Researcher: Which surface of the target, a VCBS repeat-containing protein from Rhodobacterales, does this 92-residue minibinder cover?

The target sequence is: MRLLPILALASLPLGLATAAKAQTPPDAPPALTALLDYHGTACSIQGGTLTTPPQAISTANLNGDGQTDYILDSSKLVCSTRPAMFCAADTGCEISLFVGTGQHTLIVKDWSLRDAGPVQHLVATIDGDLLNSPVDITSHMVWDDVAAGLKLVPAEN

The starting binder is: MLSRKEIIEEIIEILEEVVEAGGDEASIRRALLAIQKILKENDDSFVKKQLKKFGLVDEEGNIQFAKFGYVSNEKSAKIFSKAAEHLKKLIK

This is the structural model for those sequences.
């Protein structure tokens, strides 16, 4: 009489991948945390929960003062009930810059940082309607500490 | 449930608070959040269309920050002031 070996099927525990929620950097300015709380409240009004992935927050050197500057790309934020909450369909998505105590928010179709010697410049494509232009405009912008905001720089020829 | 007139009256007050604050980003964000809450609780397509004319909401009534980052605080306050004046005309 032969006994068949019983293969114990390994029960896969449902691996609860604890989703590692992106957290704000420990040295992030209070204004960045406040904006994330504001966005969370806006999402909650829509019955959703806001998720902040790590790629939503970038570091920068916008004014050369030795303190880390931050950019929140709100297009990377996920409201469970409103996936494109921080984007307007034909206009672009919110980005917010945090430079010391300064904060400036824009709506852009695309953005990047360009090294320009001692600081970085923000390069962004802006919907033409926002600038009274018949075409979209790619702008190079530099942070101005006095204005607590961005100024256009001439494109280098 | 608020009537259309009551919705407009509450939104006028919210818009005027931005004007009084000088049109800074924080005051604009508070106003847009308050407007979204009112429109969530009191869905009215006519009011949404009126607010869309000033870039305050999209066609679905979702808050919009779009143009305020490209204008000075003073120009932002003027947009909110013009929106408030427009709404006042609608209710006499």
């Amino acid at each position: 009489m032969r006994l068949l070996p019983i293969l114990a099927l390994a029960s896969l525990p449902l691996g609860l991948a604890t989703a590692a929620k992106a957290q704000t950097p420990p040295d992030a300015p209070p204004a960045l945390t406040a904006l994330l709380d504001y966005h969370g409240t806006a999402c909650s009004i829509q019955g959703g929960t806001l998720t902040t992935p790590p790629q939503a927050i970038s570091t920068a050197n916008l004014n050369g003062d030795g303190q880390t500057d931050y950019i929140l790309d709100s297009s990377k934020l996920v409201c469970s009930t409103r996936p494109a909450m921080f984007c307007a369909a034909d206009t672009g998505c919110e980005i917010s810059l945090f430079v010391g105590t300064g904060q400036h928010t824009l709506i852009v179709k695309d953005w990047s940082l360009r090294d320009a010697g001692p600081v970085q410049h923000l390069v962004a494509t802006i919907d033409g309607d926002l600038l009274n232009s018949p075409v979209d405009i790619t702008s190079h912008m530099v942070w101005d500490d006095v204005a607590a905001g961005l100024k256009l720089v001439p494109a280098e020829n | 449930m608020l009537s259309r007139k009551e919705i407009i009256e509450e939104i006028i007050e919210i818009l005027e608070e931005v004007v009084e604050a000088g049109g800074d980003e924080a005051s604009i964000r508070r106003a847009l959040l308050a407007i979204q809450k009112i429109l969530k609780e009191n869905d009215d397509s006519f009011v949404k269309k009126q607010l869309k004319k000033f870039g305050l909401v999209d066609e679905e009534g979702n808050i919009q920050f779009a143009k305020f980052g490209y204008v000075s605080n003073e120009k932002s306050a003027k947009i909110f002031s013009k929106a408030a004046e427009h709404l006042k005309k609608l209710i006499k």

Modeller: It covers a helix bearing Y38, T41, A42 and I45, and neighbouring strands carrying E94 and Q103 through I107. On the binder's second helix, L33 rests against the target helix, R29 forms a salt bridge with E94, and E25 hydrogen-bonds to Q103 and T105. A binder loop reaches target R82 and a hydrophobic patch around I126. These structures and all changes in binding are computed predictions, not measurements.

Researcher: What happens with the binder substitutions E25->Y + I63->V?

Modeller: That candidate is predicted to bind far worse. Tyrosine replaces the carboxylate that bonded to target Q103 and T105, while valine shortens a loop residue that only grazed target Y38. No reliable bound arrangement emerges, and neither substitution can be blamed alone.

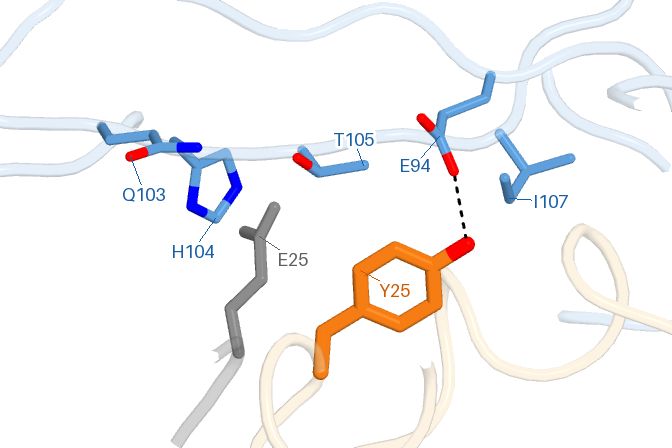
E25->Y is shown near target E94, Q103 and T105, with the old side chain gray, the new one orange and target residues blue. In every panel, a dashed line is a polar contact in that particular model; a bond that most other predictions lack is treated as absent in the text.

Researcher: And E25->K by itself?

Modeller: The calculation disfavors it. Lysine finds no stable partner where glutamate bonded to target Q103 and T105, perhaps because its side chain cannot accept hydrogen bonds. The starting binder remains the working design.

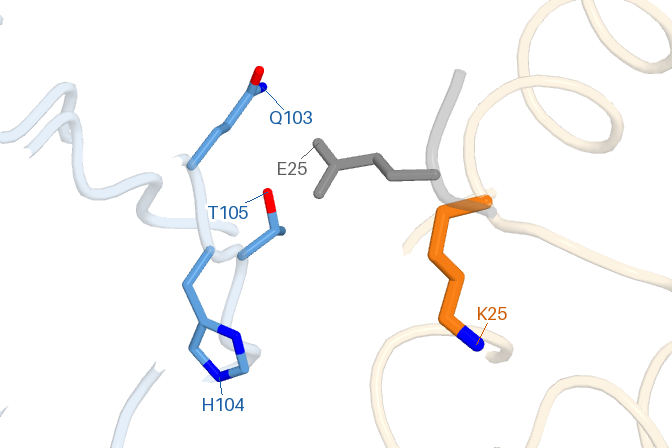
E25->K is shown beside target Q103, H104 and T105.

Researcher: What about Q36->S, further along that helix?

Modeller: It is predicted to bind far better. Glutamine leaned against target I45, whereas serine hydrogen-bonds to target Q46. Binder K40 also gains contact with Q46, and D58 with target A88. A small polar side chain may let the helices settle together more comfortably. This becomes the working design.

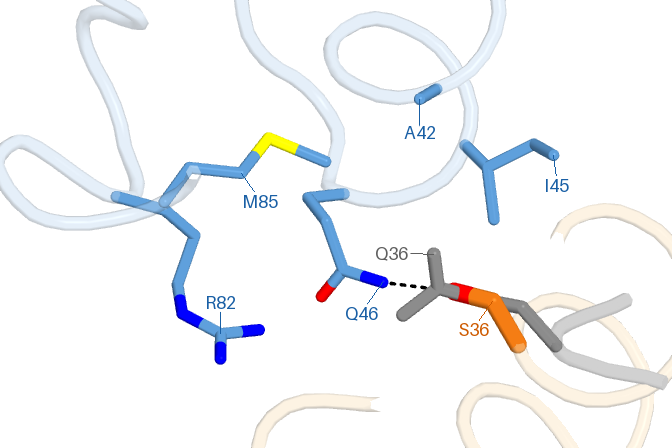
Q36->S is shown with target A42, I45 and Q46.

Researcher: How does N62->F, in the loop, compare with that?

Modeller: It is predicted to be harmless, with no clear benefit. Asparagine's hydrogen bond to target R82 gives way to a ring lying against Q46 and R82. The binder shifts, gaining a salt bridge from D58 to target R82 but losing the bond from E25 to target Q103. These changes may cancel, and the substitution is not kept.

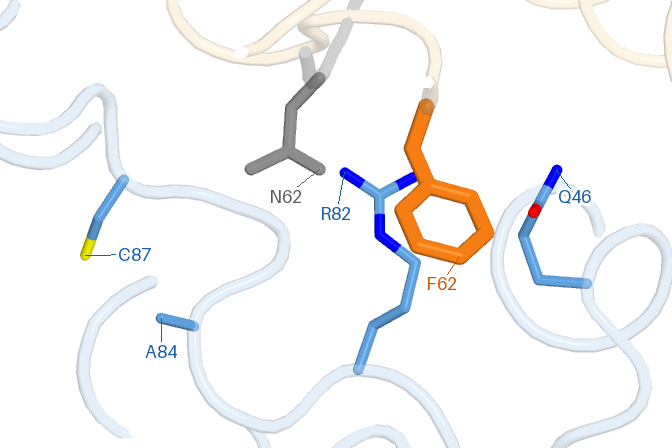
N62->F is shown near target Q46 and R82.

Researcher: What does Y70->R do?

Modeller: Predicted binding is much worse. In the loop, tyrosine touched target L106, I107, I126 and L130 and hydrogen-bonded to the I107 backbone. Arginine touches I126 and L131 but lacks that bond. Losing it while bringing charge into a hydrophobic patch probably explains the cost.

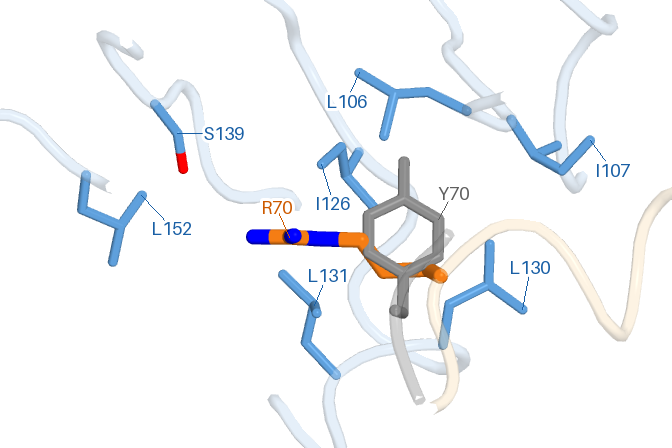
Y70->R is shown among target L106, I107, I126, L130 and L131.

Researcher: How does E25->K fare with S36 present?

Modeller: It is strongly disfavored by the calculation. Again lysine replaces neither hydrogen bond to target Q103 and T105. Here the binder also shifts, and its R29 loses a bond to T105, suggesting that the damage spreads beyond one side chain.

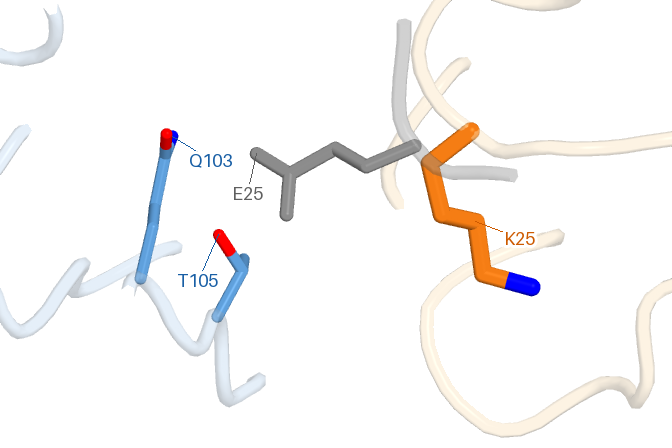
E25->K is shown with target Q103 and T105.

Researcher: And R29->K, one helical turn away?

Modeller: That is predicted to be harmful. Lysine keeps the contacts with target Y38 but loses the E94 salt bridge, the T105 hydrogen bond and the contact with L35. Positive charge alone seems insufficient: arginine's longer reach and branched tip probably let it link the target's helix and strands.

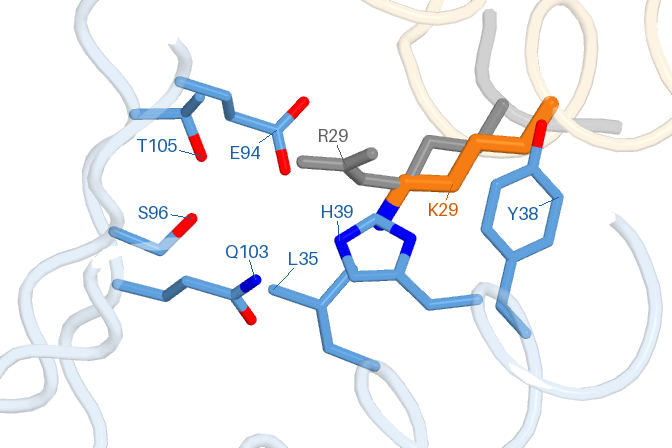
R29->K is shown near target L35, Y38, E94 and T105.

Researcher: What about the loop pair E60->N + F65->L?

Modeller: This candidate is predicted to bind worse. N60 gives up glutamate's contact with target A89, while L65, like the phenylalanine before it, only brushes the target strands. Binder S36 also loses its bond to target Q46. The two substitutions' effects cannot be separated.

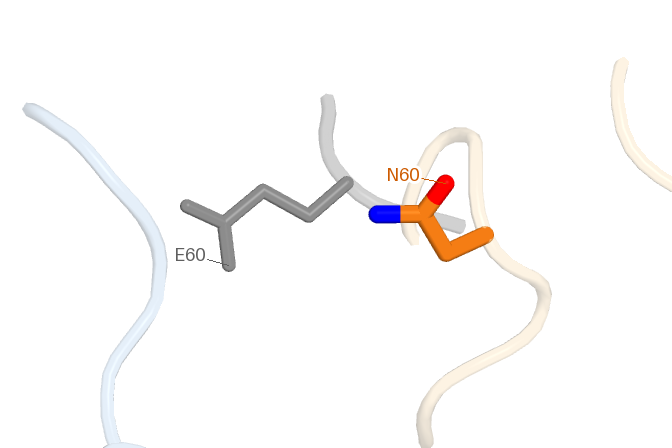
E60->N is shown with the old binder overlaid on the new pose and no target residue near enough to draw.

Researcher: What comes of R29->W + F68->A?

Modeller: The calculation strongly disfavors the pair, and offers no trustworthy placement of the binder. Tryptophan cannot reproduce arginine's salt bridge to target E94, and alanine removes a loop ring that lay against target T105 and I107. Either loss could matter.

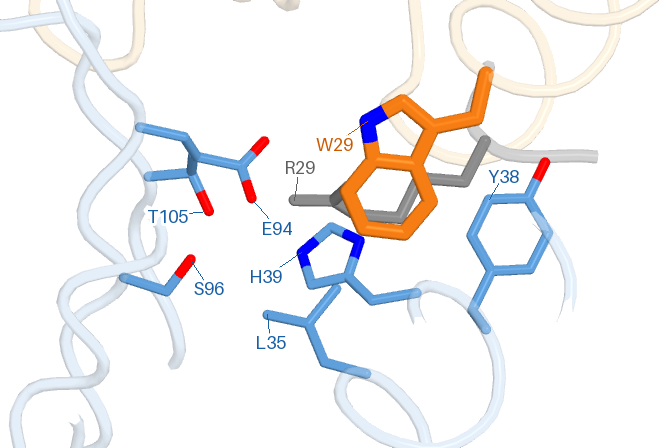
R29->W is shown beside target L35, Y38, E94 and T105.

Researcher: And R30->H + G69->D?

Modeller: Together they are predicted to be harmful. Helix position 30 only skims target Y38 with either residue. In the loop, glycine made backbone hydrogen bonds to target H104 and T105; in the shifted complex, aspartate meets T105 and I107 and sits near the negative E94. Repulsion is a plausible cause, though this pair does not isolate it.

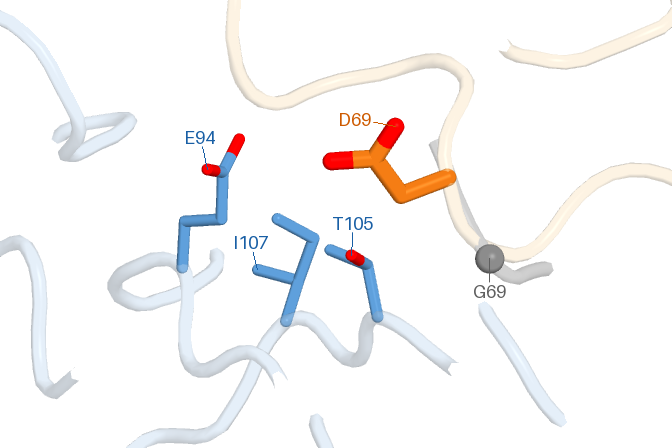
G69->D is shown near target E94, T105 and I107, with the old binder overlaid on the new pose.

Researcher: Back on the second helix, how does K40->F do?

Modeller: It is predicted to bind far worse. Both side chains touch target I45 and Q46, so the local contacts do not explain it. The lost bond between binder S36 and target Q46 hints that the rigid ring may disturb its neighbours.

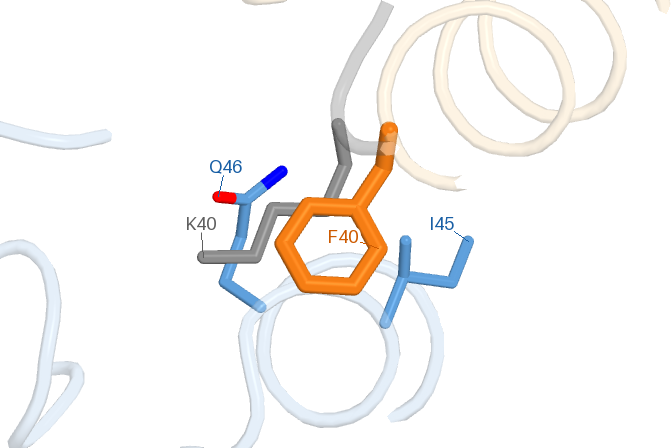
K40->F is shown with target I45 and Q46.

Researcher: What about L33->Y?

Modeller: It is predicted to be very harmful. Leucine fitted against target Y38, T41, A42 and I45. Tyrosine keeps Y38 and A42 and adds a hydrogen bond to H39, but loses T41 and I45. The new bond apparently cannot repay a poorer fit along the target helix.

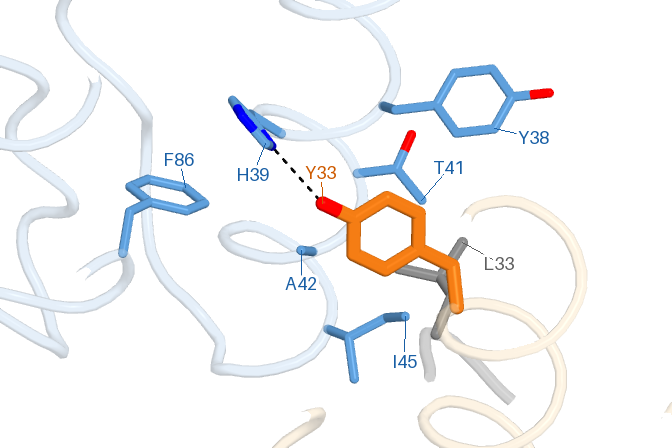
L33->Y is shown among target Y38, H39, T41, A42 and I45.

Researcher: How does E25->S turn out?

Modeller: Much worse binding is predicted. Serine holds neither target Q103 nor T105, and the binder shifts. It can accept hydrogen bonds but is probably too short to reach. The working design still carries only Q36->S.

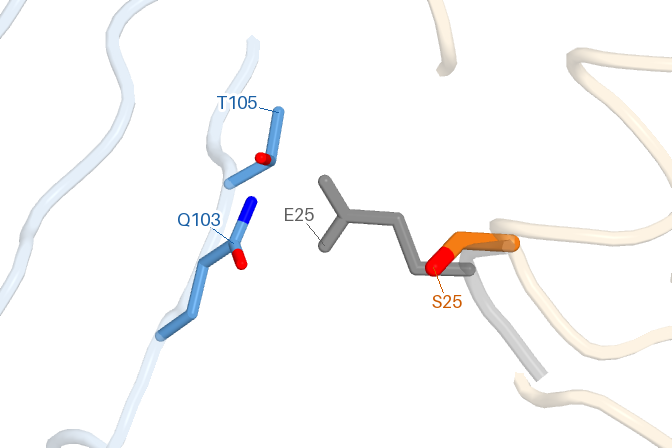
E25->S is shown beside target Q103 and T105.

Researcher: And N62->F + Y70->S?

Modeller: This candidate is predicted to bind better and becomes the working design. F62 again trades a hydrogen bond for contact with target Q46 and R82. S70 gives up target L106 and L130 but retains I126 and the I107 backbone bond that arginine lost. As the binder shifts, its D58 and the backbone of I63 engage target R82, although the bonds from E25 to target Q103 and from S36 to target Q46 disappear. Since N62->F alone made little difference, serine seems to help, at least alongside F62, perhaps by giving the loop room to settle.

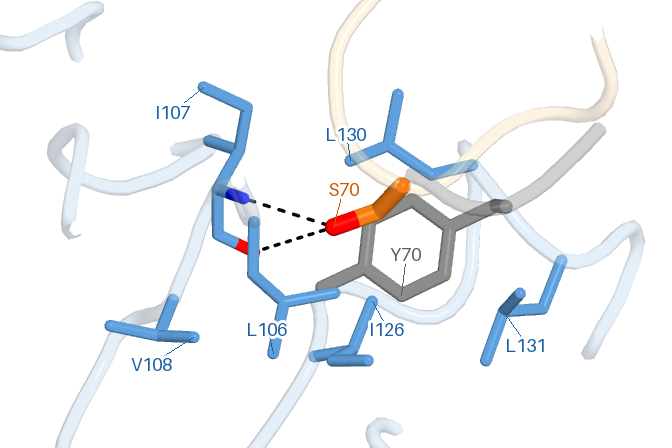
Y70->S is shown near target L106, I107, I126 and L130.

Researcher: What happens with L32->N + G69->I?

Modeller: The pair is heavily disfavored by the calculation. Both positions had only faint contacts. Now N32, on the helix, hydrogen-bonds to target Y38, and I69 touches target T105, while binder R29 loses its backbone bond to Y38. Asparagine may compete for Y38, or isoleucine may restrict the loop. Neither is kept.

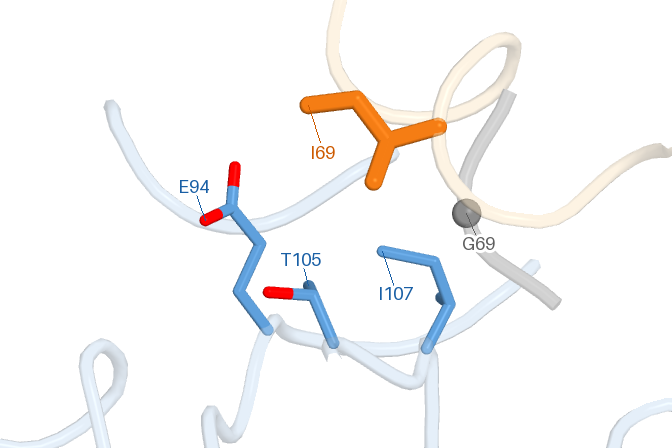
G69->I is shown with target E94, T105 and I107.

Researcher: Which design is best overall?

Modeller: The one carrying Q36->S + N62->F + Y70->S. It is predicted to bind far better than the start, with a confidently modelled interface.

Its sequence is: MLSRKEIIEEIIEILEEVVEAGGDEASIRRALLAISKILKENDDSFVKKQLKKFGLVDEEGFIQFAKFGSVSNEKSAKIFSKAAEHLKKLIK

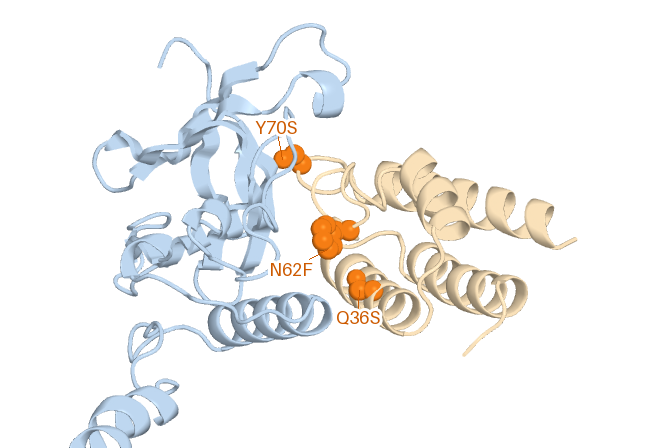
The whole final complex is shown with the target pale blue, the binder pale orange and side chains that differ from the start as orange spheres.

Researcher: So what does this target want from a binder?

Modeller: On the binder's helix, the predictions favor glutamate at 25 reaching target T105, arginine at 29 linking target Y38 and E94, and leucine at 33 fitting the target helix, along with a small serine at 36 and a flexible lysine at 40. In the loop, they favor phenylalanine at 62 against target Q46 and R82, paired with serine at 70 holding the target's I107 backbone. They disfavor lysine or serine at 25, lysine at 29, the aromatic replacements at 33 and 40, and arginine at 70. Glycine looks safest at 69, although its replacements appear only alongside other substitutions.